Side-chain substitutions in a nanobody designed against a DUF3775 domain-containing protein

An arginine on a helix, flanked by aromatic residues and followed by a loop bearing glutamates, marked the binding site on the target, a DUF3775 domain-containing protein from Paracoccaceae. All structures and binding outcomes described here were computational predictions, and none was measured.

Target sequence: MPEIHPDIVAQVILLAREAEDSGSSTARAELSAFIAGLTEDDALALVAIAWIGRESFAPEEWDEALSTARDEARSPTESYLAGLPQLAGYLEDGLEALGISAGEAEEDLM

Starting nanobody sequence: QVQLVESGGGLVQVGGSLRLSCVVSGSTSDLSLLGWYRQAPGKRREMVADIFSDGYTVYAGSVKGRFTISRDNAKKTSYLQMNNVKPEDTGVYYCRLDDSGSYWGQGTQVTVSS

Computed backbone of the complex, before any changes:
Amino acid sequence: MPEIHPDIVAQVILLAREAEDSGSSTARAELSAFIAGLTEDDALALVAIAWIGRESFAPEEWDEALSTARDEARSPTESYLAGLPQLAGYLEDGLEALGISAGEAEEDLM
Amino acid sequence: QVQLVESGGGLVQVGGSLRLSCVVSGSTSDLSLLGWYRQAPGKRREMVADIFSDGYTVYAGSVKGRFTISRDNAKKTSYLQMNNVKPEDTGVYYCRLDDSGSYWGQGTQVTVSS
């Protein structure tokens, strides 16, 4: 199971949705900056979650997805994630496939 | 409508090389994320490689150093150069496009023989 806090993933989903809906370079830069502020482990976990949601890996292949993300990591990971055309959807689907509460951001959003 | 058509599959000897092509048609939008996936009999489909519009690439560990994904945006085509092929590379290879939606080709068979 991912060790990244679900609140971090939820925040990335919100920022990604904003960037996707607006098409704004400012919104994409905010998404990228938020991810750049995360630990490397959290950023790689986001990559693995997105790949599971994108169906590149099955949810039972979590360790393989994370290992692949680590092996294929390039600096900056935030640029890779911010460039994914459906990042918000991938992350939502990935959390759901992993059995983590997703999709409903509660009122504790910032 | 968007169509993806793979070509270049076939029989290749162990240690040999093969080049797959995928032509995207029916779309006038930018191609954001192109990828190659493969599926062997009795196994699930797995990612082989992705390439972004800016040329950034990601590879599965099992093919890194042996396969190269590339793209020609003017021709709306992605390529998978398969070198030093192994029996484990046998399977149906699918082209994938992710833009606002996800699209798949019909697949092309690659068979590695000794």
């Amino acid at each position: 199971m991912p060790e990244i806090h679900p609140d971090i993933v939820a925040q990335v989903i919100l920022l990604a949705r904003e960037a996707e809906d607006s098409g704004s370079s400012t919104a994409r830069a905010e998404l990228s900056a938020f991810i750049a502020g995360l630990t490397e482990d959290d950023a790689l976990a986001l990559v693995a979650i997105a790949w599971i949601g994108r169906e590149s890996f099955a949810p039972e292949e979590w360790d393989e997805a994370l290992s692949t993300a680590r092996d294929e990591a390039r600096s900056p990971t935030e640029s890779y994630l911010a460039g994914l055309p459906q990042l918000a959807g991938y992350l939502e689907d990935g959390l759901e496939a992993l059995g983590i509460s997703a999709g409903e951001a509660e009122e504790d959003l910032m | 409508q968007v169509q993806l058509v793979e070509s270049g599959g076939g029989l290749v000897q162990v240690g040999g090389s093969l080049r797959l092509s995928c032509v995207v048609s029916g779309s006038t939008s930018d191609l954001s994320l192109l990828g190659w996936y493969r599926q062997a009999p009795g196994k699930r489909r797995e990612m082989v490689a992705d390439i972004f519009s800016d040329g950034y690439t990601v590879y599965a560990g099992s093919v890194k150093g042996r396969f190269t994904i590339s793209r020609d945006n003017a021709k709306k085509t992605s390529y998978l150069q398969m070198n030093n092929v192994k029996p484990e590379d046998t399977g149906v290879y699918y082209c994938r496009l992710d833009d606002s939606g996800s699209y798949w080709g019909q697949g092309t068979q690659v068979t590695v023989s000794s």

Residues were numbered sequentially along each chain, without an antibody numbering scheme. In the starting model, target Arg54 met binder Leu33 from CDR1, Asp50 from CDR2, Arg96 and Asp98 from CDR3, and framework Tyr37. CDR2 also lay against target Trp51, Arg74, Tyr80 and Leu84, while CDR3 reached target Gln86 and Tyr90. All substitutions were in the binder, and each trial was built on and compared with the current lead, initially the starting design.

In trial 1, as far as binding the target went, Asp50→Ser/Asp98→Ala was predicted to be severely detrimental. Both aspartates had formed salt bridges with target Arg54, and Asp98 had also hydrogen-bonded to target Tyr90. The variant could not be placed reliably on the target, plausibly because neither new side chain could balance the arginine's charge.

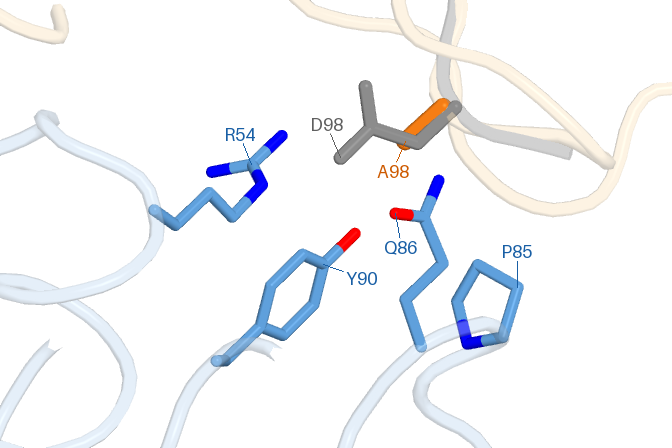
Asp98→Ala laid onto the earlier pose near target Arg54, Gln86 and Tyr90, with the old side chain gray, the new one orange and target residues blue. The close-ups each come from a single predicted structure, whose polar contacts are dashed; some don't hold up in repeat predictions, and the text doesn't count them.

In trial 2, under Leu33→Ile/Phe52→Ala/Arg96→Gly, predicted affinity went down sharply. Binder Leu33 and Arg96 had rested against target Arg54, with Arg96 also bonding to its backbone, and Phe52 had covered target Tyr80 and Leu84. No dependable binding mode emerged, and the loss could not be assigned to any one substitution.

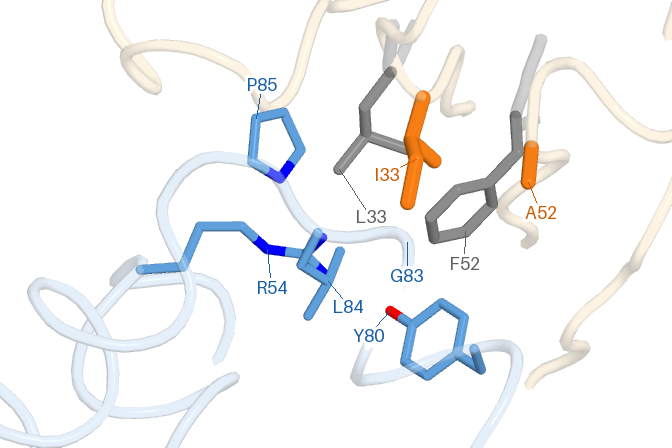
Leu33→Ile/Phe52→Ala with target Arg54, Tyr80 and Leu84.

In trial 3, the Phe52→Asp/Gly101→Glu variant had a much stronger predicted hold on the target and became the current lead. In CDR2, Asp52 only grazed target Tyr80, giving up the phenylalanine's packing. In CDR3, Glu101 kept the glycine's backbone hydrogen bond to target Gln86. These contacts did not explain the gain, although they showed that an aromatic ring at binder position 52 was dispensable.

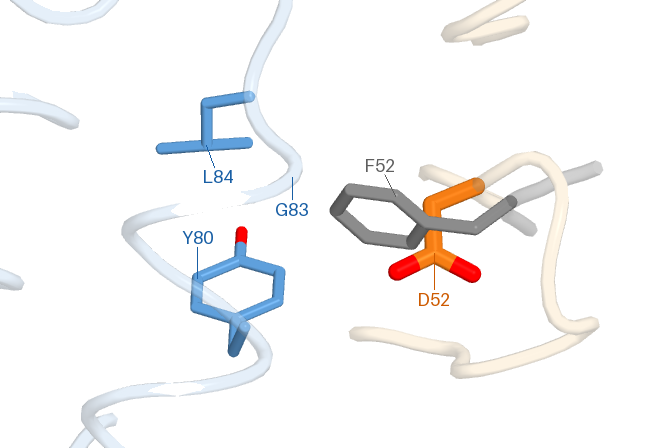
Phe52→Asp beside target Tyr80, Gly83 and Leu84.

In trial 4, the modelled interface after Leu33→Ile/Tyr56→Phe/Arg96→Asp was far less stable. Ile33 touched target Leu84 instead of Arg54 and Pro85. Without a hydroxyl, Phe56 lost the hydrogen bond to the target Glu72 backbone, along with most of its packing. Asp96 made no lasting contact, although an acid might have seemed a better neighbour for target Arg54. The bond from binder Arg96 to that residue's backbone may have outweighed the repulsion between like charges.

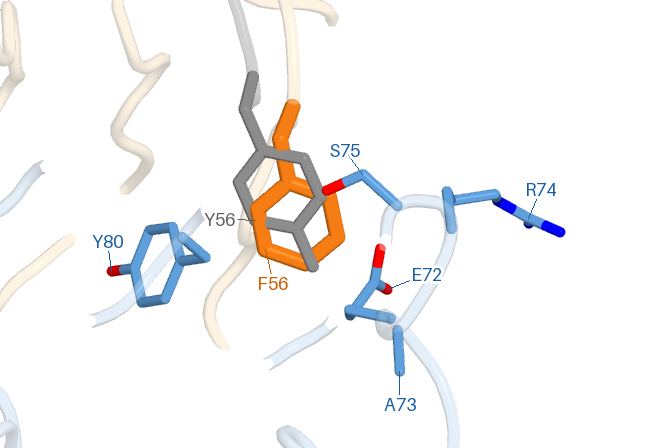
Tyr56→Phe near target Glu72, Arg74, Ser75 and Tyr80.

In trial 5, when Ser29→Gly/Ser100→Phe/Glu101→Gly was put into the binder, predicted affinity fell steeply. Position 29 stayed clear of the target, and Phe100, like the serine, merely brushed target Gln86. Hydrogen bonds to Gln86 were lost from binder positions 99, 101 and 102, suggesting that a bulky ring, a flexible glycine or both had unsettled CDR3.

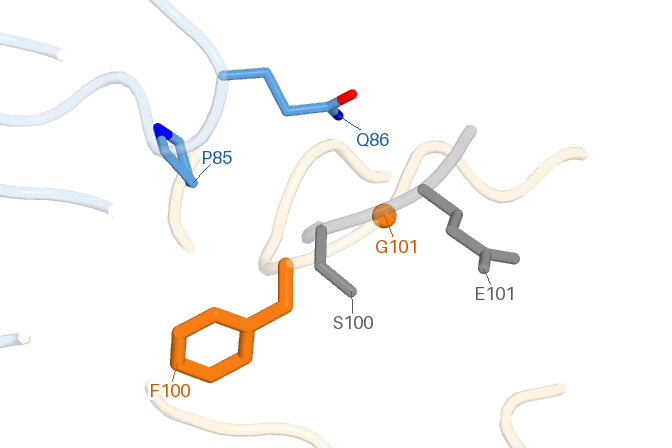
Ser100→Phe/Glu101→Gly near target Pro85 and Gln86.

In trial 6, the Asp98→Glu/Asp99→Leu variant was predicted to be a much weaker binder than the current lead. Glu98 kept the salt bridge to target Arg54 and the hydrogen bond to Tyr90, and Leu99 kept the backbone bond to Gln86. However, binder Tyr37 lost its bond to target Arg54, and Leu33 left target Pro85. The longer acid may have displaced its neighbours, or the loss of charge at 99 may have contributed.

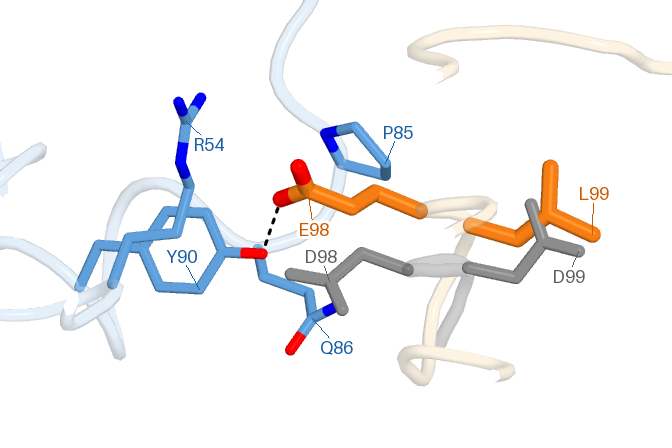
Asp98→Glu/Asp99→Leu with target Arg54, Gln86 and Tyr90.

In trial 7, Ser29→Gly/Ser32→Asp/Asp54→Asn was predicted to be beneficial for binding and was carried forward. Asp32 in CDR1 lay against target Pro85 as the serine had, while binder positions 29 and 54 made no persistent contact before or after. The contacts thus offered no explanation for the improvement.

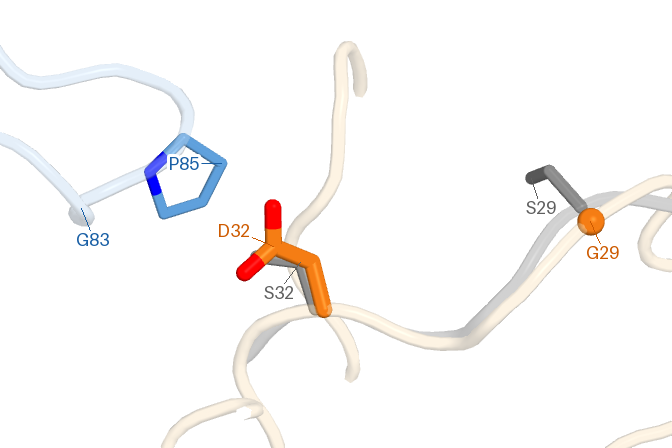
Ser29→Gly/Ser32→Asp with target Gly83 and Pro85.

In trial 8, under Asp50→Tyr/Asp98→Leu/Ser100→Gly, computed affinity dropped greatly. Binder Ser100 had had little contact to lose, but both acids paired with target Arg54 were again removed, and the complex could not be modelled with confidence. Large uncharged side chains appeared to replace them no better than the small ones of trial 1.

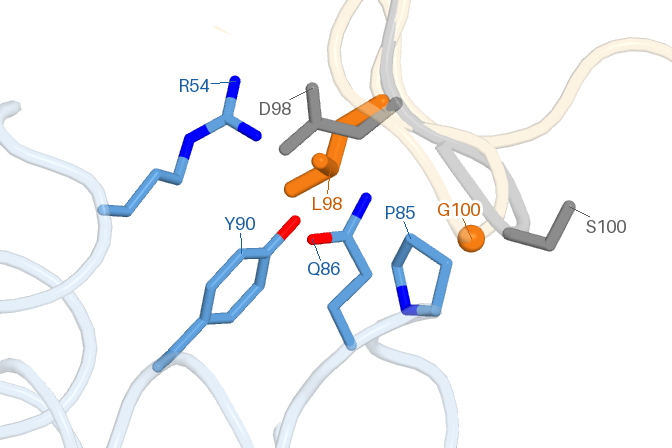
Asp98→Leu/Ser100→Gly laid onto the earlier pose near target Arg54, Gln86 and Tyr90.

In trial 9, the Tyr56→Met/Tyr59→Trp variant had a weaker predicted hold on the target. Met56 preserved the packing against target Arg74 and Tyr80 but could not supply the tyrosine's hydrogen bond to the Glu72 backbone. Trp59 remained peripheral, and binder Tyr37 lost its bond to target Arg54. The retained packing may explain why the decline was milder than in trial 4.

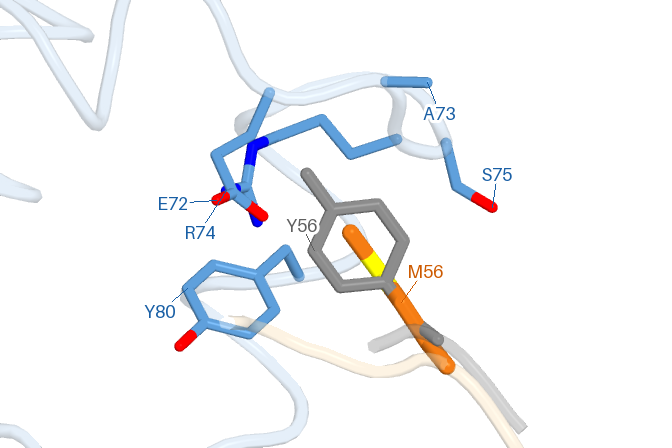
Tyr56→Met near target Glu72, Arg74 and Tyr80.

In trial 10, the interface after Asp50→Glu/Arg96→Tyr/Ser102→Asn was predicted to be much less stable. Glu50 kept the salt bridge to target Arg54 and reached Tyr80, while Tyr96 and Asn102 both hydrogen-bonded to target Tyr90. However, the bond from position 96 to the target Arg54 backbone disappeared, as did the packing of binder Leu33 on Arg54 and Pro85. The new polar contacts apparently did not make up for a poorer fit around the arginine.

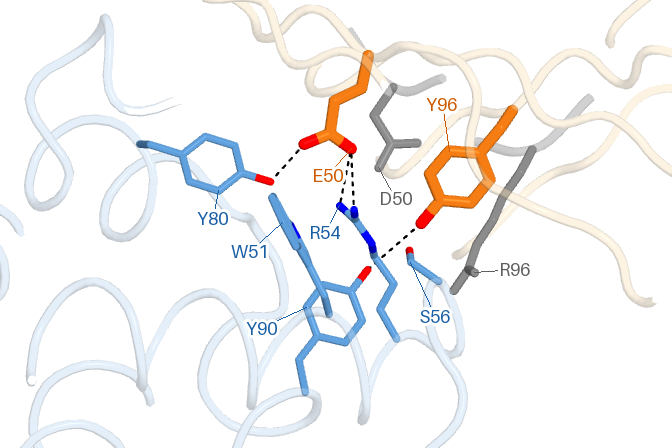
Asp50→Glu/Arg96→Tyr with target Arg54, Tyr80 and Tyr90.

In trial 11, when Thr28→Glu/Asp99→Gln was introduced, predicted affinity held about level, and the current lead was retained. Position 28 in CDR1 stayed off the target. Position 99 bonded to target Gln86 through its backbone, which glutamine could do as readily as aspartate. This made the lost charge at 99 a less likely explanation for trial 6.

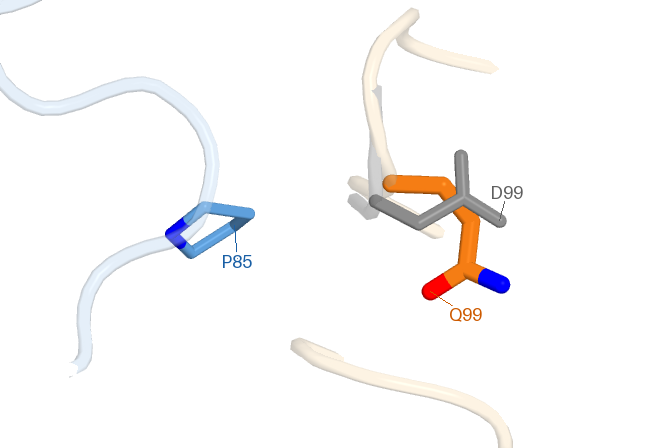
Asp99→Gln beside target Pro85.

In trial 12, the Tyr56→Phe/Arg96→Tyr/Asp99→Arg variant was expected to be by far the weaker binder relative to the current lead. Its placement was too uncertain for contacts to be read. It lacked the side chains that had bonded to the backbones of target Glu72 and Arg54, and it added a positive charge to CDR3; any of these changes could have contributed.

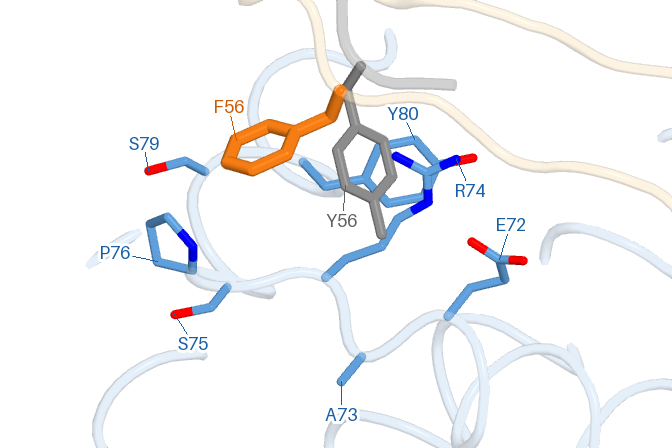
Tyr56→Phe near target Glu72, Arg74 and Tyr80.

In trial 13, Asp30→Pro/Asp99→Gln/Ser100→Asp was computed to be beneficial for binding, and the variant became the current lead. Pro30 made no stable contact, but the binder shifted, and the backbone bond to target Gln86 passed from position 99 to Asp100. Binder Asp32 gained a hydrogen bond to target Gln86, Asp50 gained one to target Ser56, and Tyr37 exchanged its earlier bonds for one to the target Glu55 backbone. In this pose, binder Arg96 formed a salt bridge with target Glu55, while Asp98 bonded to Gln86 and Tyr90 without its former salt bridge. This rearranged network plausibly accounted for the gain.

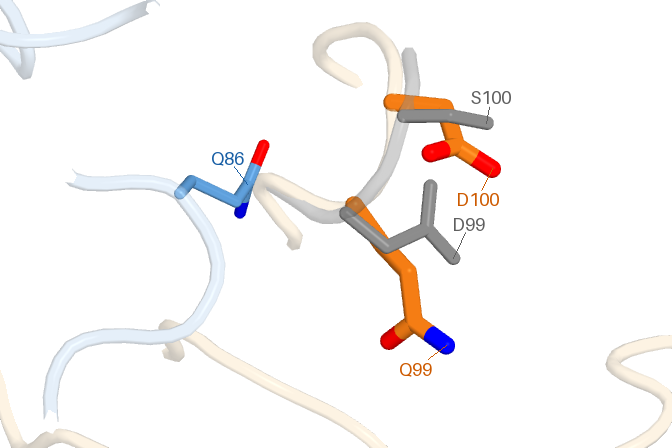
Asp99→Gln/Ser100→Asp beside target Gln86, with the old binder laid onto the new pose.

In trial 14, under Asp50→Pro/Asn54→Gln, predicted affinity went down substantially. Pro50 could provide neither the salt bridge to target Arg54 nor the hydrogen bond to Ser56. Binder Gln54 kept the asparagine's bond to the target Gly83 backbone and added one to that of Tyr80, but binder Thr57 and Asp100 lost their backbone bonds. Removal of the acid, perhaps with distortion of CDR2 by proline, was the likelier cause.

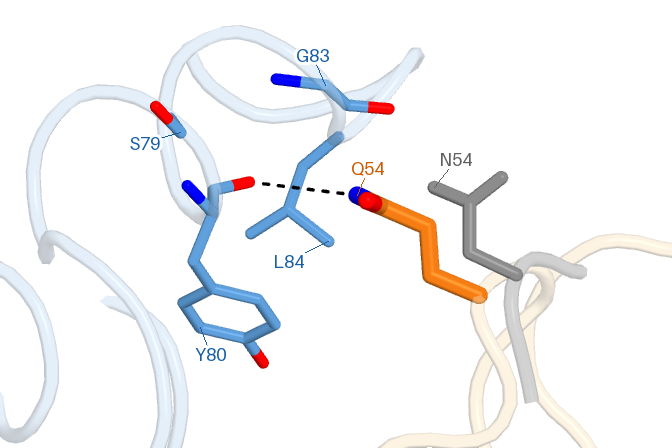
Asn54→Gln near target Tyr80 and Gly83.

In trial 15, the Asp32→Glu/Asn54→Asp/Val58→Ile variant had a far weaker modelled hold on the target. Glu32 lost the hydrogen bond to target Gln86. Binder Asp54 lost the bond to the target Gly83 backbone, consistent with the asparagine amide having been its donor. Ile58 touched target Trp51 but no longer Phe57. The binder moved and gave up contacts with target Arg74, suggesting that these conservative changes together had spoiled a close fit.

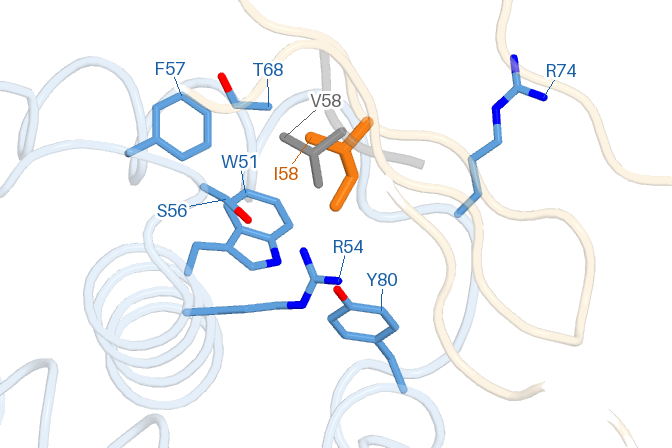
Val58→Ile among target Trp51, Arg54 and Phe57.

In trial 16, the predicted interface after Thr57→Asn/Val58→Ala/Asp98→Leu was far less stable. Asn57 lost the backbone bond to target Arg74, and the smaller Ala58 reached target Phe57 but not Trp51. Leu98 lay against target Arg54 and Tyr90 without the aspartate's hydrogen bonds. The pose shifted and binder Asp50 lost its salt bridge, so nonpolar contact at 98 seemed insufficient to hold the arrangement.

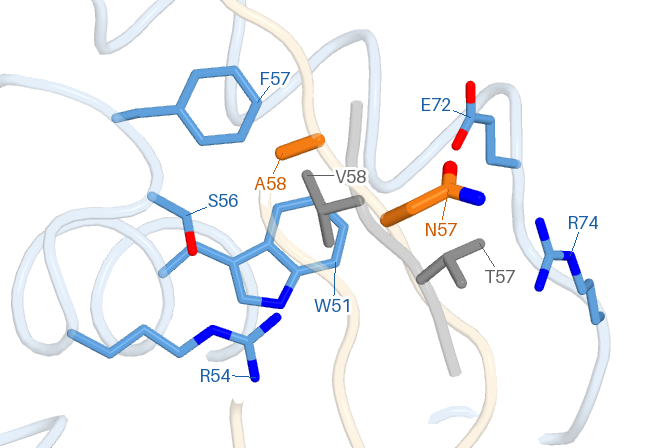
Thr57→Asn/Val58→Ala near target Trp51, Phe57 and Arg74.

In trial 17, when Leu33→Glu/Tyr56→Ala/Arg96→Lys was put into the binder, computed affinity fell markedly. In a shifted pose, Glu33 gained a salt bridge with target Arg54 and a hydrogen bond to Tyr80. However, Ala56 lost the tyrosine's packing on target Arg74 and Tyr80, and Lys96 reproduced neither the bond to the Arg54 backbone nor the salt bridge with Glu55. Positive charge alone appeared not to replace the guanidinium group of binder Arg96.

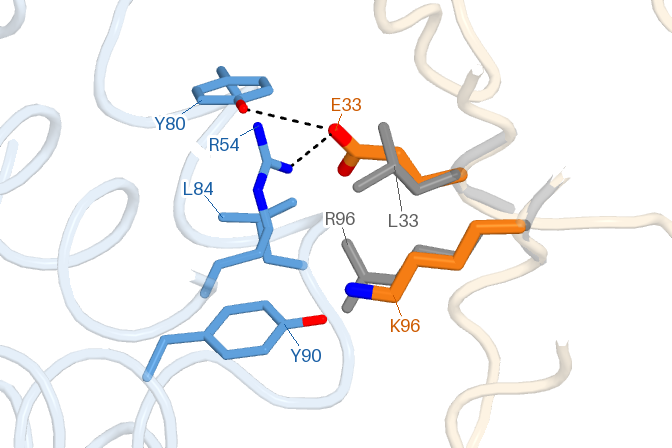
Leu33→Glu/Arg96→Lys near target Arg54, Tyr80 and Tyr90, with the old binder laid onto the new pose.

In trial 18, the Leu33→Asn/Asp52→Asn/Tyr56→Asp variant was predicted to bind much more weakly than the current lead. Asn33 hydrogen-bonded to target Arg54 in place of packing on it, Asn52 bonded to the backbones of target Ser79 and Tyr80, and Asp56 left target Arg74 for Ser75 and Ser79 while still touching Tyr80. As the binder moved, its Asp32 and Tyr37 lost their bonds to target Gln86 and Glu55. Small polar groups seemed a poor exchange for the leucine and tyrosine surfaces.

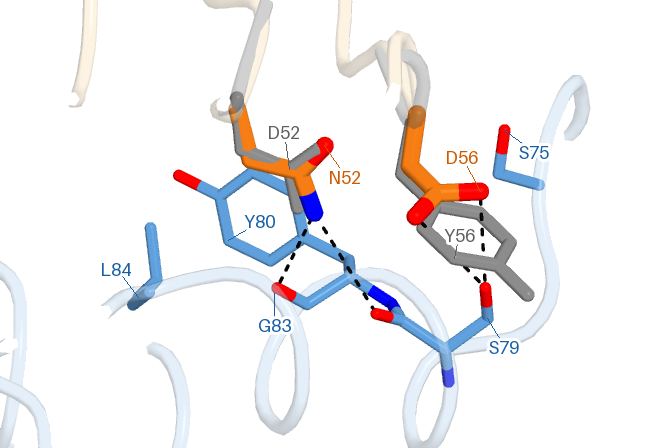
Asp52→Asn/Tyr56→Asp near target Ser75, Ser79 and Tyr80, with the old binder laid onto the new pose.

In trial 19, Asp50→Gly/Asp98→Glu was predicted to be strongly detrimental to binding. Glycine removed the side chain that had engaged target Arg54 and Ser56, and glutamate lengthened the one bonded to target Tyr90. No credible pose was obtained, suggesting that a longer acid at 98 could not compensate for losing the one at 50.

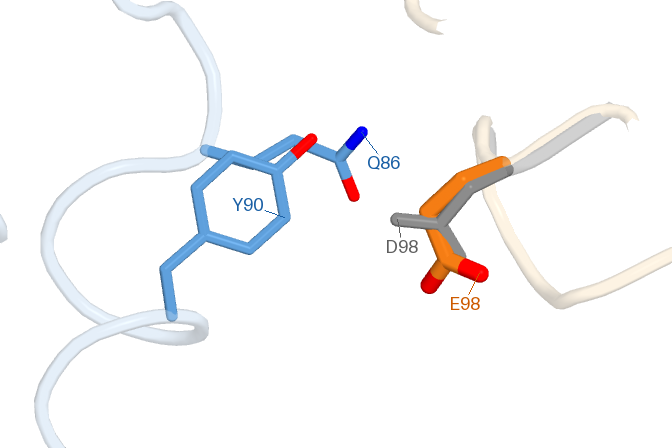
Asp98→Glu laid onto the earlier pose near target Gln86 and Tyr90.

The best design overall was that of trial 13, which had a confidently modelled interface and was predicted to bind far better than the starting nanobody. It carried Ser29→Gly/Asp30→Pro/Ser32→Asp/Phe52→Asp/Asp54→Asn/Asp99→Gln/Ser100→Asp/Gly101→Glu.

Final nanobody sequence: QVQLVESGGGLVQVGGSLRLSCVVSGSTGPLDLLGWYRQAPGKRREMVADIDSNGYTVYAGSVKGRFTISRDNAKKTSYLQMNNVKPEDTGVYYCRLDQDESYWGQGTQVTVSS

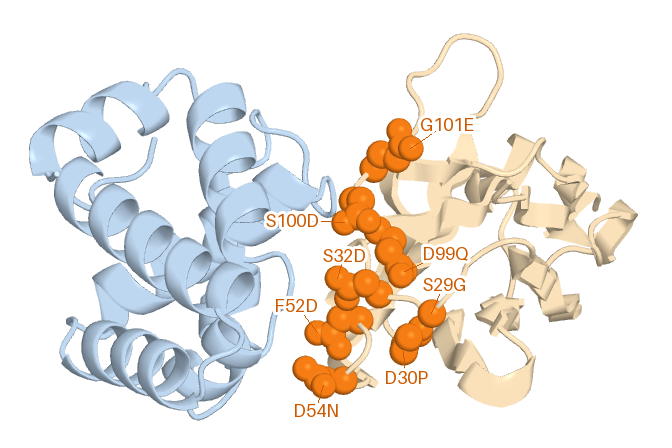
The final complex, with the target pale blue, the binder pale orange and side chains differing from the start shown as orange spheres.

The predictions favored a binder that surrounded target Arg54 with a short acid at position 50, a leucine at 33 and an arginine at 96 able to reach both its backbone and neighbouring Glu55. They also favored aspartate at 98 for target Tyr90, tyrosine at 56 against target Arg74 and Tyr80, and valine at 58 against target Trp51 and Phe57. Target Gln86 was best served by binder Asp32 and the CDR3 backbone, and target Gly83 by an amide at binder position 54. Framework Arg44 and Lys64 paired with target Glu60 and Glu72 but were never varied.

Because substitutions were always made in groups, these preferences remained inferences. The predictions disfavored removing or lengthening the acids at binder positions 50 and 98, or replacing Leu33, Tyr56 or Arg96, even when new hydrogen bonds appeared. The gains came from changes around this core, in variants that placed acids at binder positions 32, 52, 100 and 101 while leaving the core side chains intact.